Minibinder variants against a rhodanese domain-containing protein

The target was a rhodanese domain-containing protein from Pseudomonadota.

Target sequence: MRTLILCVVLWLSSSLVASEKPYAPESLPGATILTAEEVISLILANPDLIVIDSRKKTEYIKGHIEGAINILNTELLLEDLDLLVPDRTTALLFYCNGLRCLRSSDSITRVVGWGYTNIYWFRGGWKEWTEKRLPVVTE

Starting binder sequence: AFHLSYAELQRLRKNQLRSFKRFKKRFKKRNKRNYKKLKRLKKKGDKRGYKIWLRKYKRAQAKYIRKEGATKRWVRLLKLLMRLKLA

The predicted pose of the binder on its target:
């Protein structure tokens, strides 16, 4: 009885210490990192830019960049992306929540591996977009 | 990015909206024909033809949805620039 209680307390203490998410990589092979201002410039220069929101649906419906397509990184499959974006040279922009979000970098690693060659990464993500008070939509 | 005047930004917005309106009209016509084609293939029992054509139909739908969203985003950001020019 006493030994079991001590093990449970130690286990709970360990769980409470490790809550902070790691930073996303500072670079990714095959992707160009953009600030929010550079994203705006890219959008205006390329009206057909495809923007992929790599967050959960529950985050997306609370707010996202207008016209962004929500595809969670773990749900991003080649067959589905080929249907949506058959031309591997099409410009794609990925984002998620920000500097501590690994989902958009995971999505980019996947699509680069599938031969997509025109990849942009908004690494500062939703946090940077909203902090700069840029236009948002809810759906 | 060029330093465009308010009038030039208005012209760009109008041109982009007109381009999308033409695309939407062509999509609606093609969508009706494609839907009728799918119904004919299903009635004939042509399972292979139905599957191939269904993929083409789904691809056209996805393209429309993404172009609509991209157009709305582009117009909104252009409107933001136009407001900044008036300030």
């Amino acid at each position: 009885m006493r030994t079991l209680i001590l093990c449970v307390v130690l286990w709970l203490s360990s769980s409470l210490v490790a809550s902070e998410k790691p930073y996303a990589p500072e670079s990714l092979p095959g992707a160009t990192i953009l600030t929010a201002e550079e994203v705006i410039s890219l959008i205006l220069a390329n009206p057909d830019l495809i923007v992929i929101d790599s967050r959960k649906k529950t985050e997306y419906i609370k707010g996202h960049i207008e016209g962004a397509i929500n595809i969670l990184n773990t749900e991003l499959l080649l067959e589905d992306l080929d249907l949506l974006v058959p031309d591997r040279t099409t410009a794609l922009l990925f984002y998620c929540n920000g500097l501590r979000c690994l989902r958009s970098s995971d999505s980019i690693t996947r699509v680069v591996g599938w031969g997509y060659t025109n990849i942009y990464w908004f690494r500062g993500g939703w946090k940077e977009w909203t902090e700069k008070r840029l236009p948002v939509v809810t759906e | 990015a060029f330093h465009l005047s308010y009038a030039e930004l208005q012209r760009l917005r109008k041109n982009q909206l007109r381009s999308f309106k033409r695309f939407k009209k062509r999509f609606k016509k093609r969508n009706k024909r494609n839907y009728k084609k799918l119904k004919r293939l299903k009635k004939k029992g042509d399972k292979r033809g139905y599957k191939i054509w269904l993929r083409k139909y789904k691809r056209a739908q996805a393209k429309y949805i993404r172009k609509e969203g991209a157009t709305k985003r582009w117009v909104r950001l252009l409107k933001l620039l136009m407001r900044l020019k008036l300030a």

All structures and effects on binding described here were computed, not measured.

The first mutant changed binder Arg59 to Leu and Leu77 to Ala, and was predicted to impair binding severely relative to the starting design. Both positions lay on the binder's second helix. Arg59 had formed a salt bridge with target Asp82 and hydrogen bonds to the backbone of Asp82 and Leu83, while Leu77 had rested against target Ile43 and Pro135. The mutant could not be placed reliably on the target, and the damage could not be assigned to either swap.

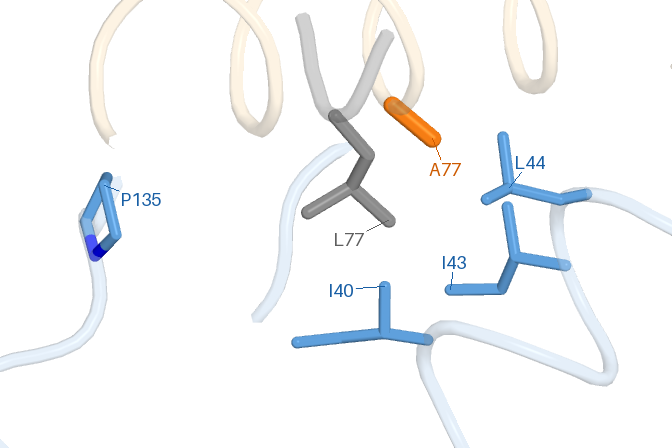
Binder Leu77 to Ala, with the old side chain in gray, the new one in orange, and target Ile40, Ile43, Leu44 and Pro135 in blue. Throughout, dashed lines are the polar contacts of just the one model drawn; a bond that most other predictions lack is treated as absent in the text.

Swapping binder Arg59 to Lys alone was also expected to reduce affinity greatly, so the starting design remained the current lead. Lysine kept the positive charge, yet no dependable binding arrangement emerged. It is shorter than arginine and lacks the flat guanidinium group, so it may have fitted less well against target Asp82, Leu83 and Pro86. Charge alone did not appear to be enough.

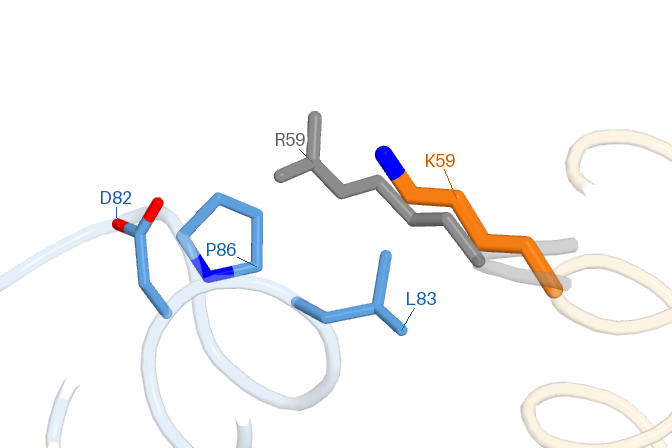
Binder Arg59 to Lys, beside target Asp82, Leu83 and Pro86.

A mutant combining binder Arg55 to Ile with Lys72 to His was far inferior by the score. Arg55 had paired with target Asp82 and touched Leu83, and Lys72, farther along the second helix, had lain against target Glu66. Removing positive charge near these acidic residues may have contributed, but the modelled complex was too uncertain to show what either new side chain did.

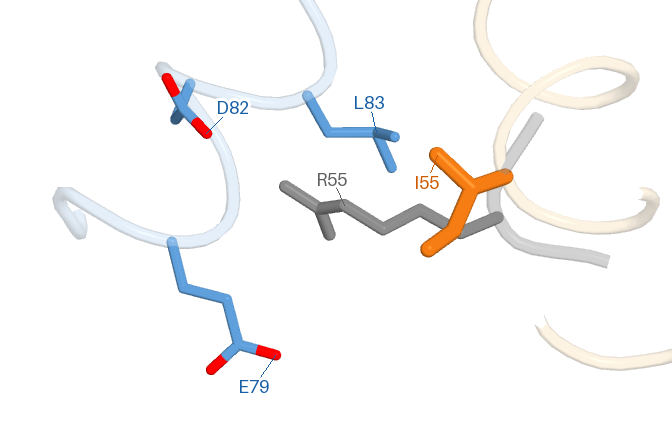
Binder Arg55 to Ile, near target Glu79, Asp82 and Leu83.

Changing binder Leu80 to Trp was predicted to improve binding, and this mutant became the current lead. Near the end of the second helix, leucine had reached only target Pro135, whereas tryptophan also met Ile40 and Leu134. Its broad ring probably covered this nonpolar patch more fully. Elsewhere, binder Ala62 and Arg66 gained contact with target Leu84, and binder Arg73 gained a hydrogen bond to the backbone of target Gly67. Binder Arg59 lost its hydrogen bonds to the target backbone, and binder Gln16 lost contact with target Pro47.

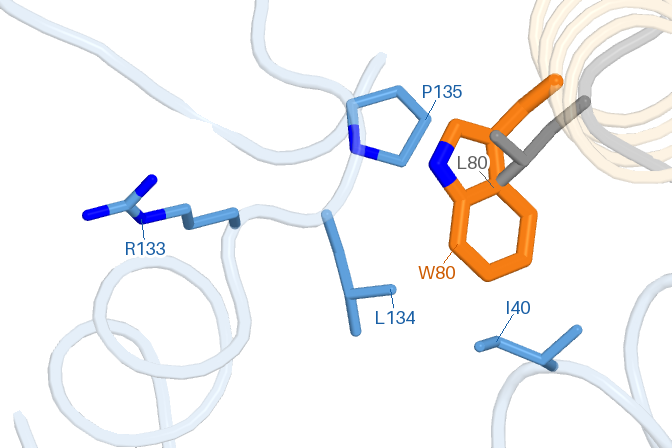
Binder Leu80 to Trp, with target Ile40, Arg133, Leu134 and Pro135.

The swap of binder Arg22 to Lys left predicted affinity about the same and was not kept. Neither side chain at this position on the first helix made a lasting contact with the target, so exchanging one positive residue for another presumably had little to disturb.

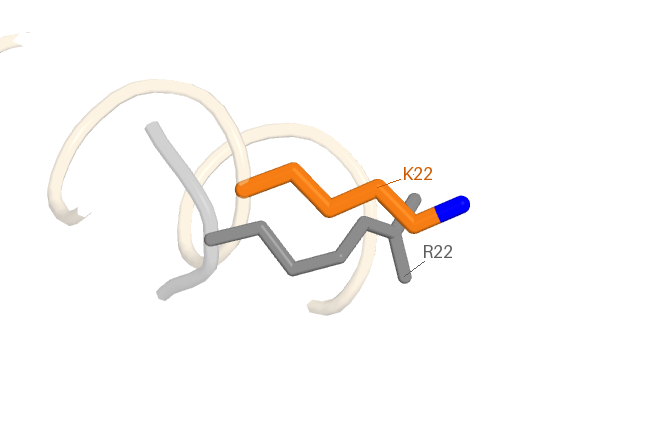
Binder Arg22 to Lys, with no target residue close enough to be drawn.

With binder Arg73 changed to Asn, the design was expected to be a much weaker binder than the current lead. From the second helix, arginine had lain against target Ile43, Val51 and Glu66 and hydrogen-bonded to the backbone of Leu49, Glu66 and Gly67. Asparagine retained only the interactions with Ile43 and Glu66, and was probably too short to span the site. Contact with target Ile40 also passed from binder Trp80 to Leu77.

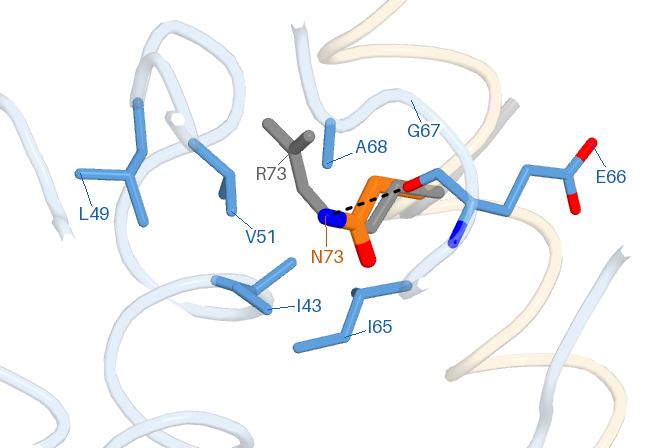
Binder Arg73 to Asn, among target residues including Ile43, Leu49, Val51, Glu66 and Gly67.

Binder Phe2 to Leu and Arg55 to Phe, made together, were about level with the current lead by the score, and neither was carried forward. In the binder's N-terminal loop, Phe2 had rested on target Ile40, which leucine only grazed. Phe55 gave up the salt bridge to target Asp82 but stayed against Leu83, and binder Gln16 regained contact with target Pro47. That salt bridge seemed dispensable in this setting, although the swaps could have offset each other.

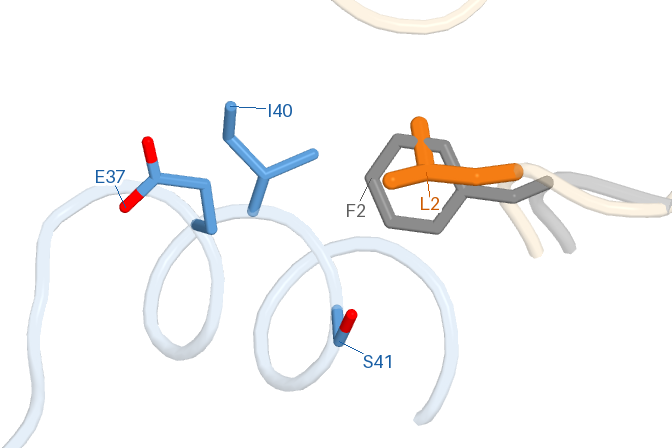
Binder Phe2 to Leu, near target Glu37, Ile40 and Ser41.

Pairing binder Arg73 to Lys with Arg76 to Gly was predicted to impair binding. Lys73 still reached target Ile43 and Val51 and bonded to the backbone of Leu49, but no longer to that of Glu66 or Gly67. One helical turn along, Arg76 had formed a salt bridge with target Glu66 and touched Pro135 and Val137, while glycine hardly reached Glu66. The salt bridge from binder Lys67 to target Asp48 also disappeared. Lost polar contacts and glycine's tendency to loosen helices were both plausible causes, and this mutant could not separate them.

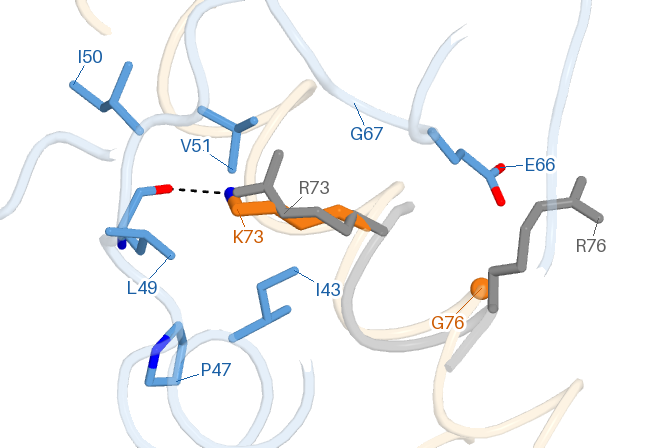
Binder Arg73 to Lys and Arg76 to Gly, with target residues including Ile43, Leu49, Val51, Glu66 and Gly67.

Binder Leu77 to Ile was expected to enhance affinity, and it joined Trp80 in the current lead. Isoleucine preserved leucine's contacts with target Ile43, Trp129 and Pro135 and added Leu44, while binder Gln16 again touched target Pro47. Because leucine and isoleucine are the same size, the gain probably came from shape, with a branch closer to the backbone suiting this hydrophobic surface.

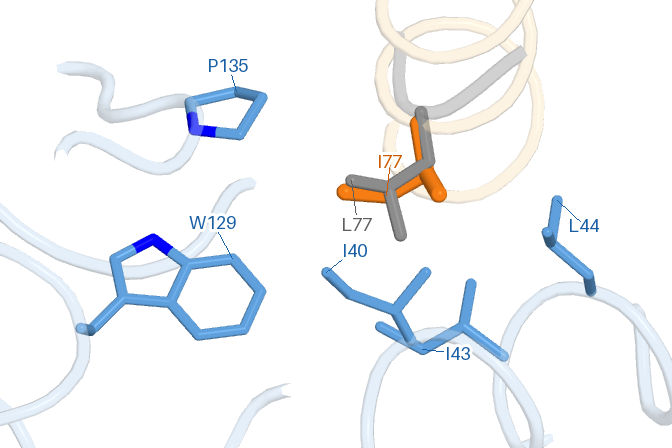
Binder Leu77 to Ile, with target Ile40, Ile43, Leu44, Trp129 and Pro135.

The mutant carrying binder Lys72 to Thr was inferior to the new lead by the score. Both side chains lay against target Glu66, so the contacts did not explain the difference. Lysine may have offered a general attraction to the acidic residue, or supported the helix better than the beta-branched threonine.

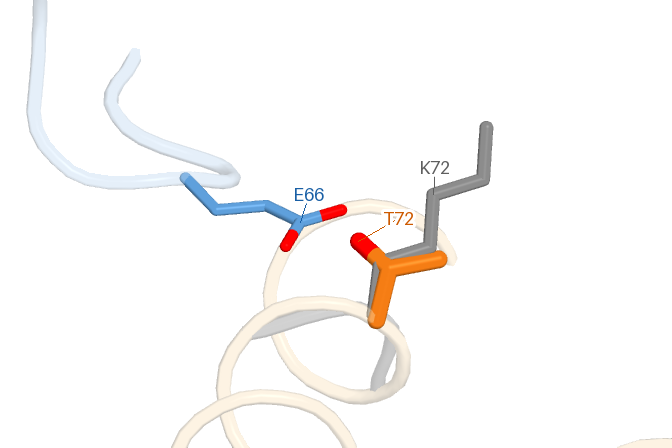
Binder Lys72 to Thr, beside target Glu66.

No appreciable change in affinity was predicted for binder Ala62 to Val, and alanine stayed. At this second-helix position, valine touched target Leu83 as well as Leu84, and binder Leu81 picked up target Leu44. However, binder Arg55 and Lys58 both lost contact with target Leu83, suggesting that packing had been redistributed with little net benefit.

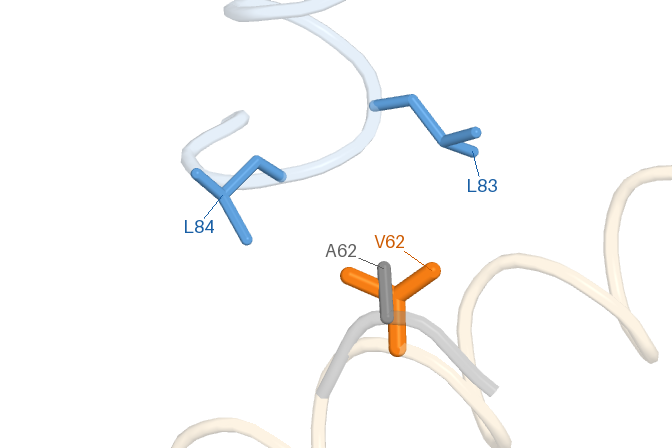
Binder Ala62 to Val, next to target Leu83 and Leu84.

Changing binder Arg76 to Lys gave a mutant expected to bind about as strongly as the current lead, which was retained. Lysine maintained the salt bridge to target Glu66 and the contact with Pro135, losing only Val137. The extra reach of arginine apparently mattered little here.

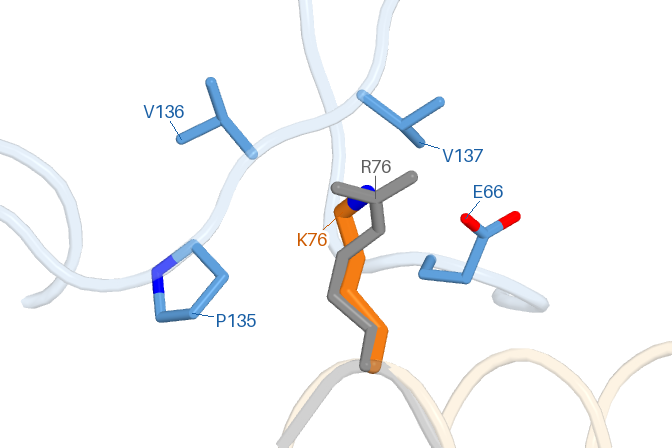
Binder Arg76 to Lys, with target Glu66, Pro135, Val136 and Val137.

Binder Arg59 to Met was essentially neutral by the score and was not adopted. Methionine lost the salt bridge to target Asp82, kept the contact with Pro86 and added Leu83, so nonpolar packing may have compensated for the charge. The severe predicted loss with lysine had come in the starting design, and the interface with Ile77 and Trp80 may have depended less on this position.

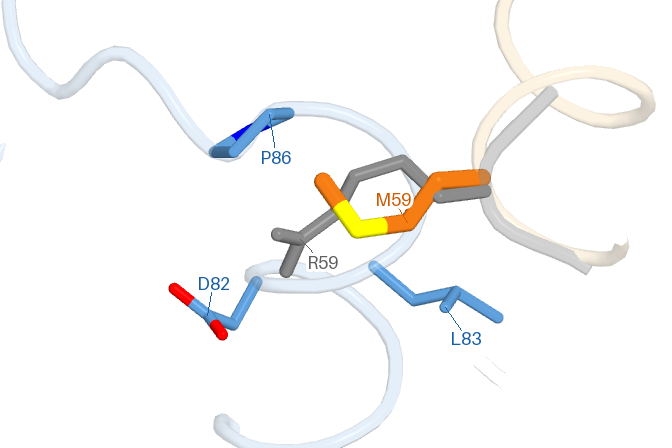
Binder Arg59 to Met, beside target Asp82, Leu83 and Pro86.

Swapping binder Lys72 to Ile was expected to reduce affinity. Isoleucine still touched target Glu66, and binder Ala1 gained a contact with target Ser41, so no lost contact accounted for the result. Like threonine, isoleucine is uncharged and beta-branched, which left both charge and helix stability as possible explanations.

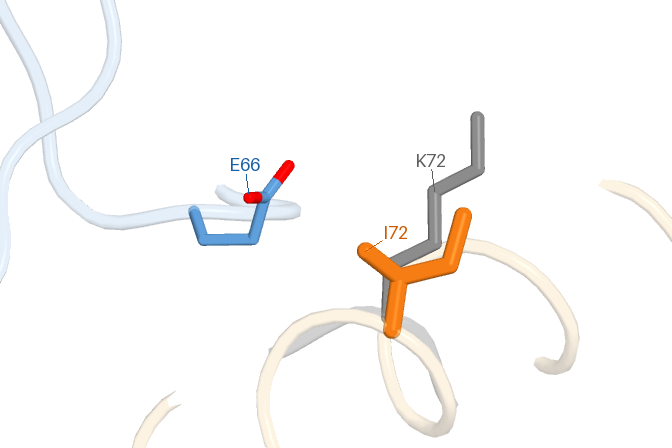
Binder Lys72 to Ile, beside target Glu66.

The binder Phe2 to Met mutant was predicted neither to improve nor to impair binding, and phenylalanine was kept. Methionine brushed target Ile40, Ser41 and Leu44 in place of the ring's firmer contact with Ile40, and binder Gln16 lost touch with target Pro47. As with the earlier leucine mutant, this suggested that the loop position contributed little.

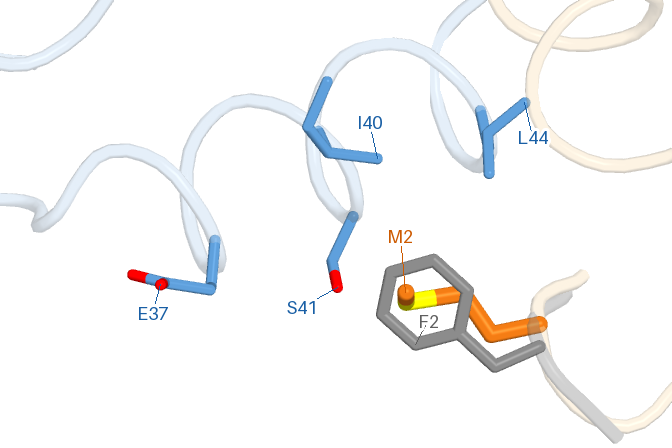
Binder Phe2 to Met, near target Glu37, Ile40, Ser41 and Leu44.

Expected affinity also stayed about the same when binder Ala62 was changed to Tyr, leaving the current lead in place. Tyrosine extended the contact from target Leu84 to Leu83, while binder Lys58 lost its own contact with Leu83. Much as with valine, the site seemed to accept a larger side chain without rewarding it.

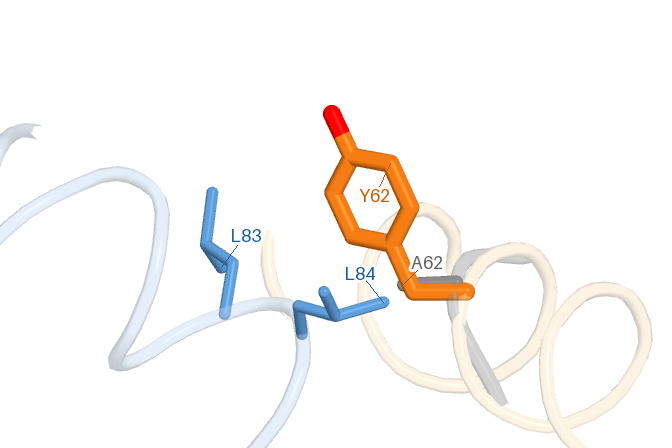
Binder Ala62 to Tyr, next to target Leu83 and Leu84.

A mutant with binder Arg76 to Leu and Leu81 to Val was comparable to the current lead by the score, and neither swap was retained. Leu76 stayed against target Glu66 and Pro135 without the salt bridge or the Val137 contact. Near the end of the second helix, Leu81 had only skimmed target Leu44, and valine lightly touched both Ile40 and Leu44. Binder Trp80 lost contact with target Ile40. Unless the swaps compensated for each other, position 76 did not seem to need a charge.

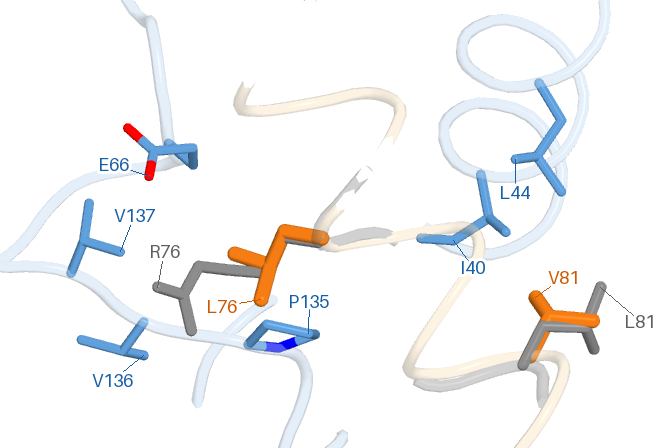
Binder Arg76 to Leu and Leu81 to Val, with target Ile40, Leu44, Glu66, Pro135, Val136 and Val137.

Together, binder Arg66 to Leu and Trp74 to Tyr were predicted to improve binding, and both second-helix swaps entered the current lead. Leu66 kept arginine's contacts with target Ile50 and Leu84 and added Ile69, while giving up a hydrogen bond to the Leu84 backbone. Tyr74 covered target Ile43, Leu44 and Pro47 as tryptophan had, but without the hydrogen bond to the Leu44 backbone. Binder Gln16 no longer touched target Pro47. Leucine may have suited its nonpolar neighbours better than arginine did, but neither swap was tested alone.

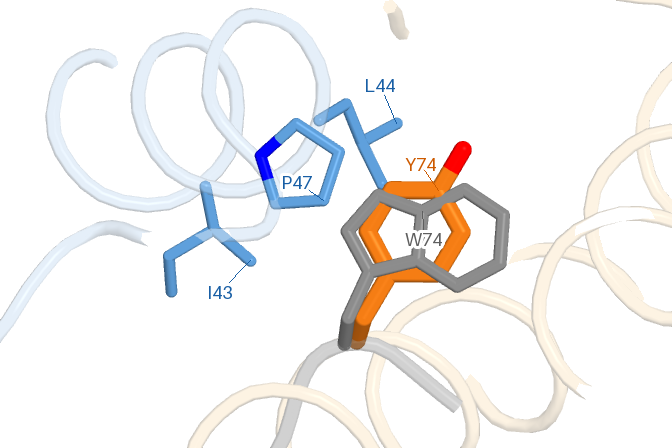
Binder Trp74 to Tyr, with target Ile43, Leu44 and Pro47.

The best design overall carried Arg66 to Leu, Trp74 to Tyr, Leu77 to Ile and Leu80 to Trp. It was expected to be a much stronger binder than the starting design, and its interface was modelled with confidence.

Final binder sequence: AFHLSYAELQRLRKNQLRSFKRFKKRFKKRNKRNYKKLKRLKKKGDKRGYKIWLRKYKRAQAKYILKEGATKRYVRILKWLMRLKLA

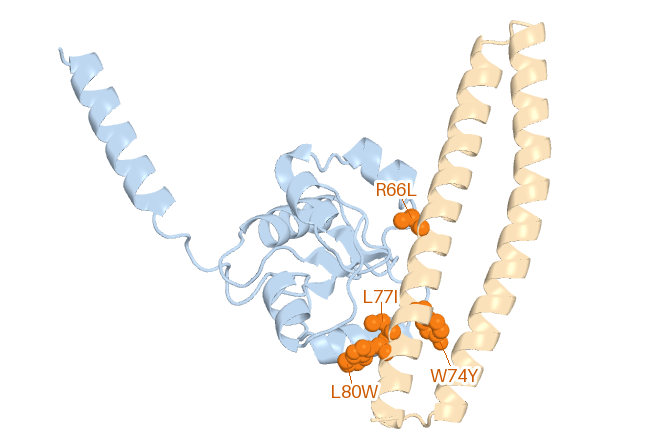
The whole final complex, with the target in pale blue, the binder in pale orange and the side chains that differ from the start as orange spheres.

Against this target, the predictions favored an interface carried by the binder's second helix, with hydrophobic side chains around an arginine at position 73 that reached the backbone of target Leu49, Glu66 and Gly67. The clearest gains came from a large aromatic at binder position 80, over target Ile40, Leu134 and Pro135, and from isoleucine at 77, against target Ile43, Leu44, Trp129 and Pro135. Leucine at binder position 66 and tyrosine at 74, each facing nonpolar target residues, were favored as a pair. Lysine was preferred at 72, beside target Glu66.

The predictions were more tolerant at binder positions 2, 22, 62 and 81, and at 76 when the side chain still reached target Glu66 and Pro135. Arginines at 55 and 59, facing target Asp82, were the safer choice: mutants with Phe55 or Met59 held level in later leads, but every mutant that altered either position in the starting design fared far worse. The swaps to avoid on this evidence were shorter residues at 73, threonine or isoleucine at 72, and lysine at 59. Ile55, Leu59, His72, Gly76 and Ala77 in the binder also warranted caution, though each appeared only in an unfavorable double mutant.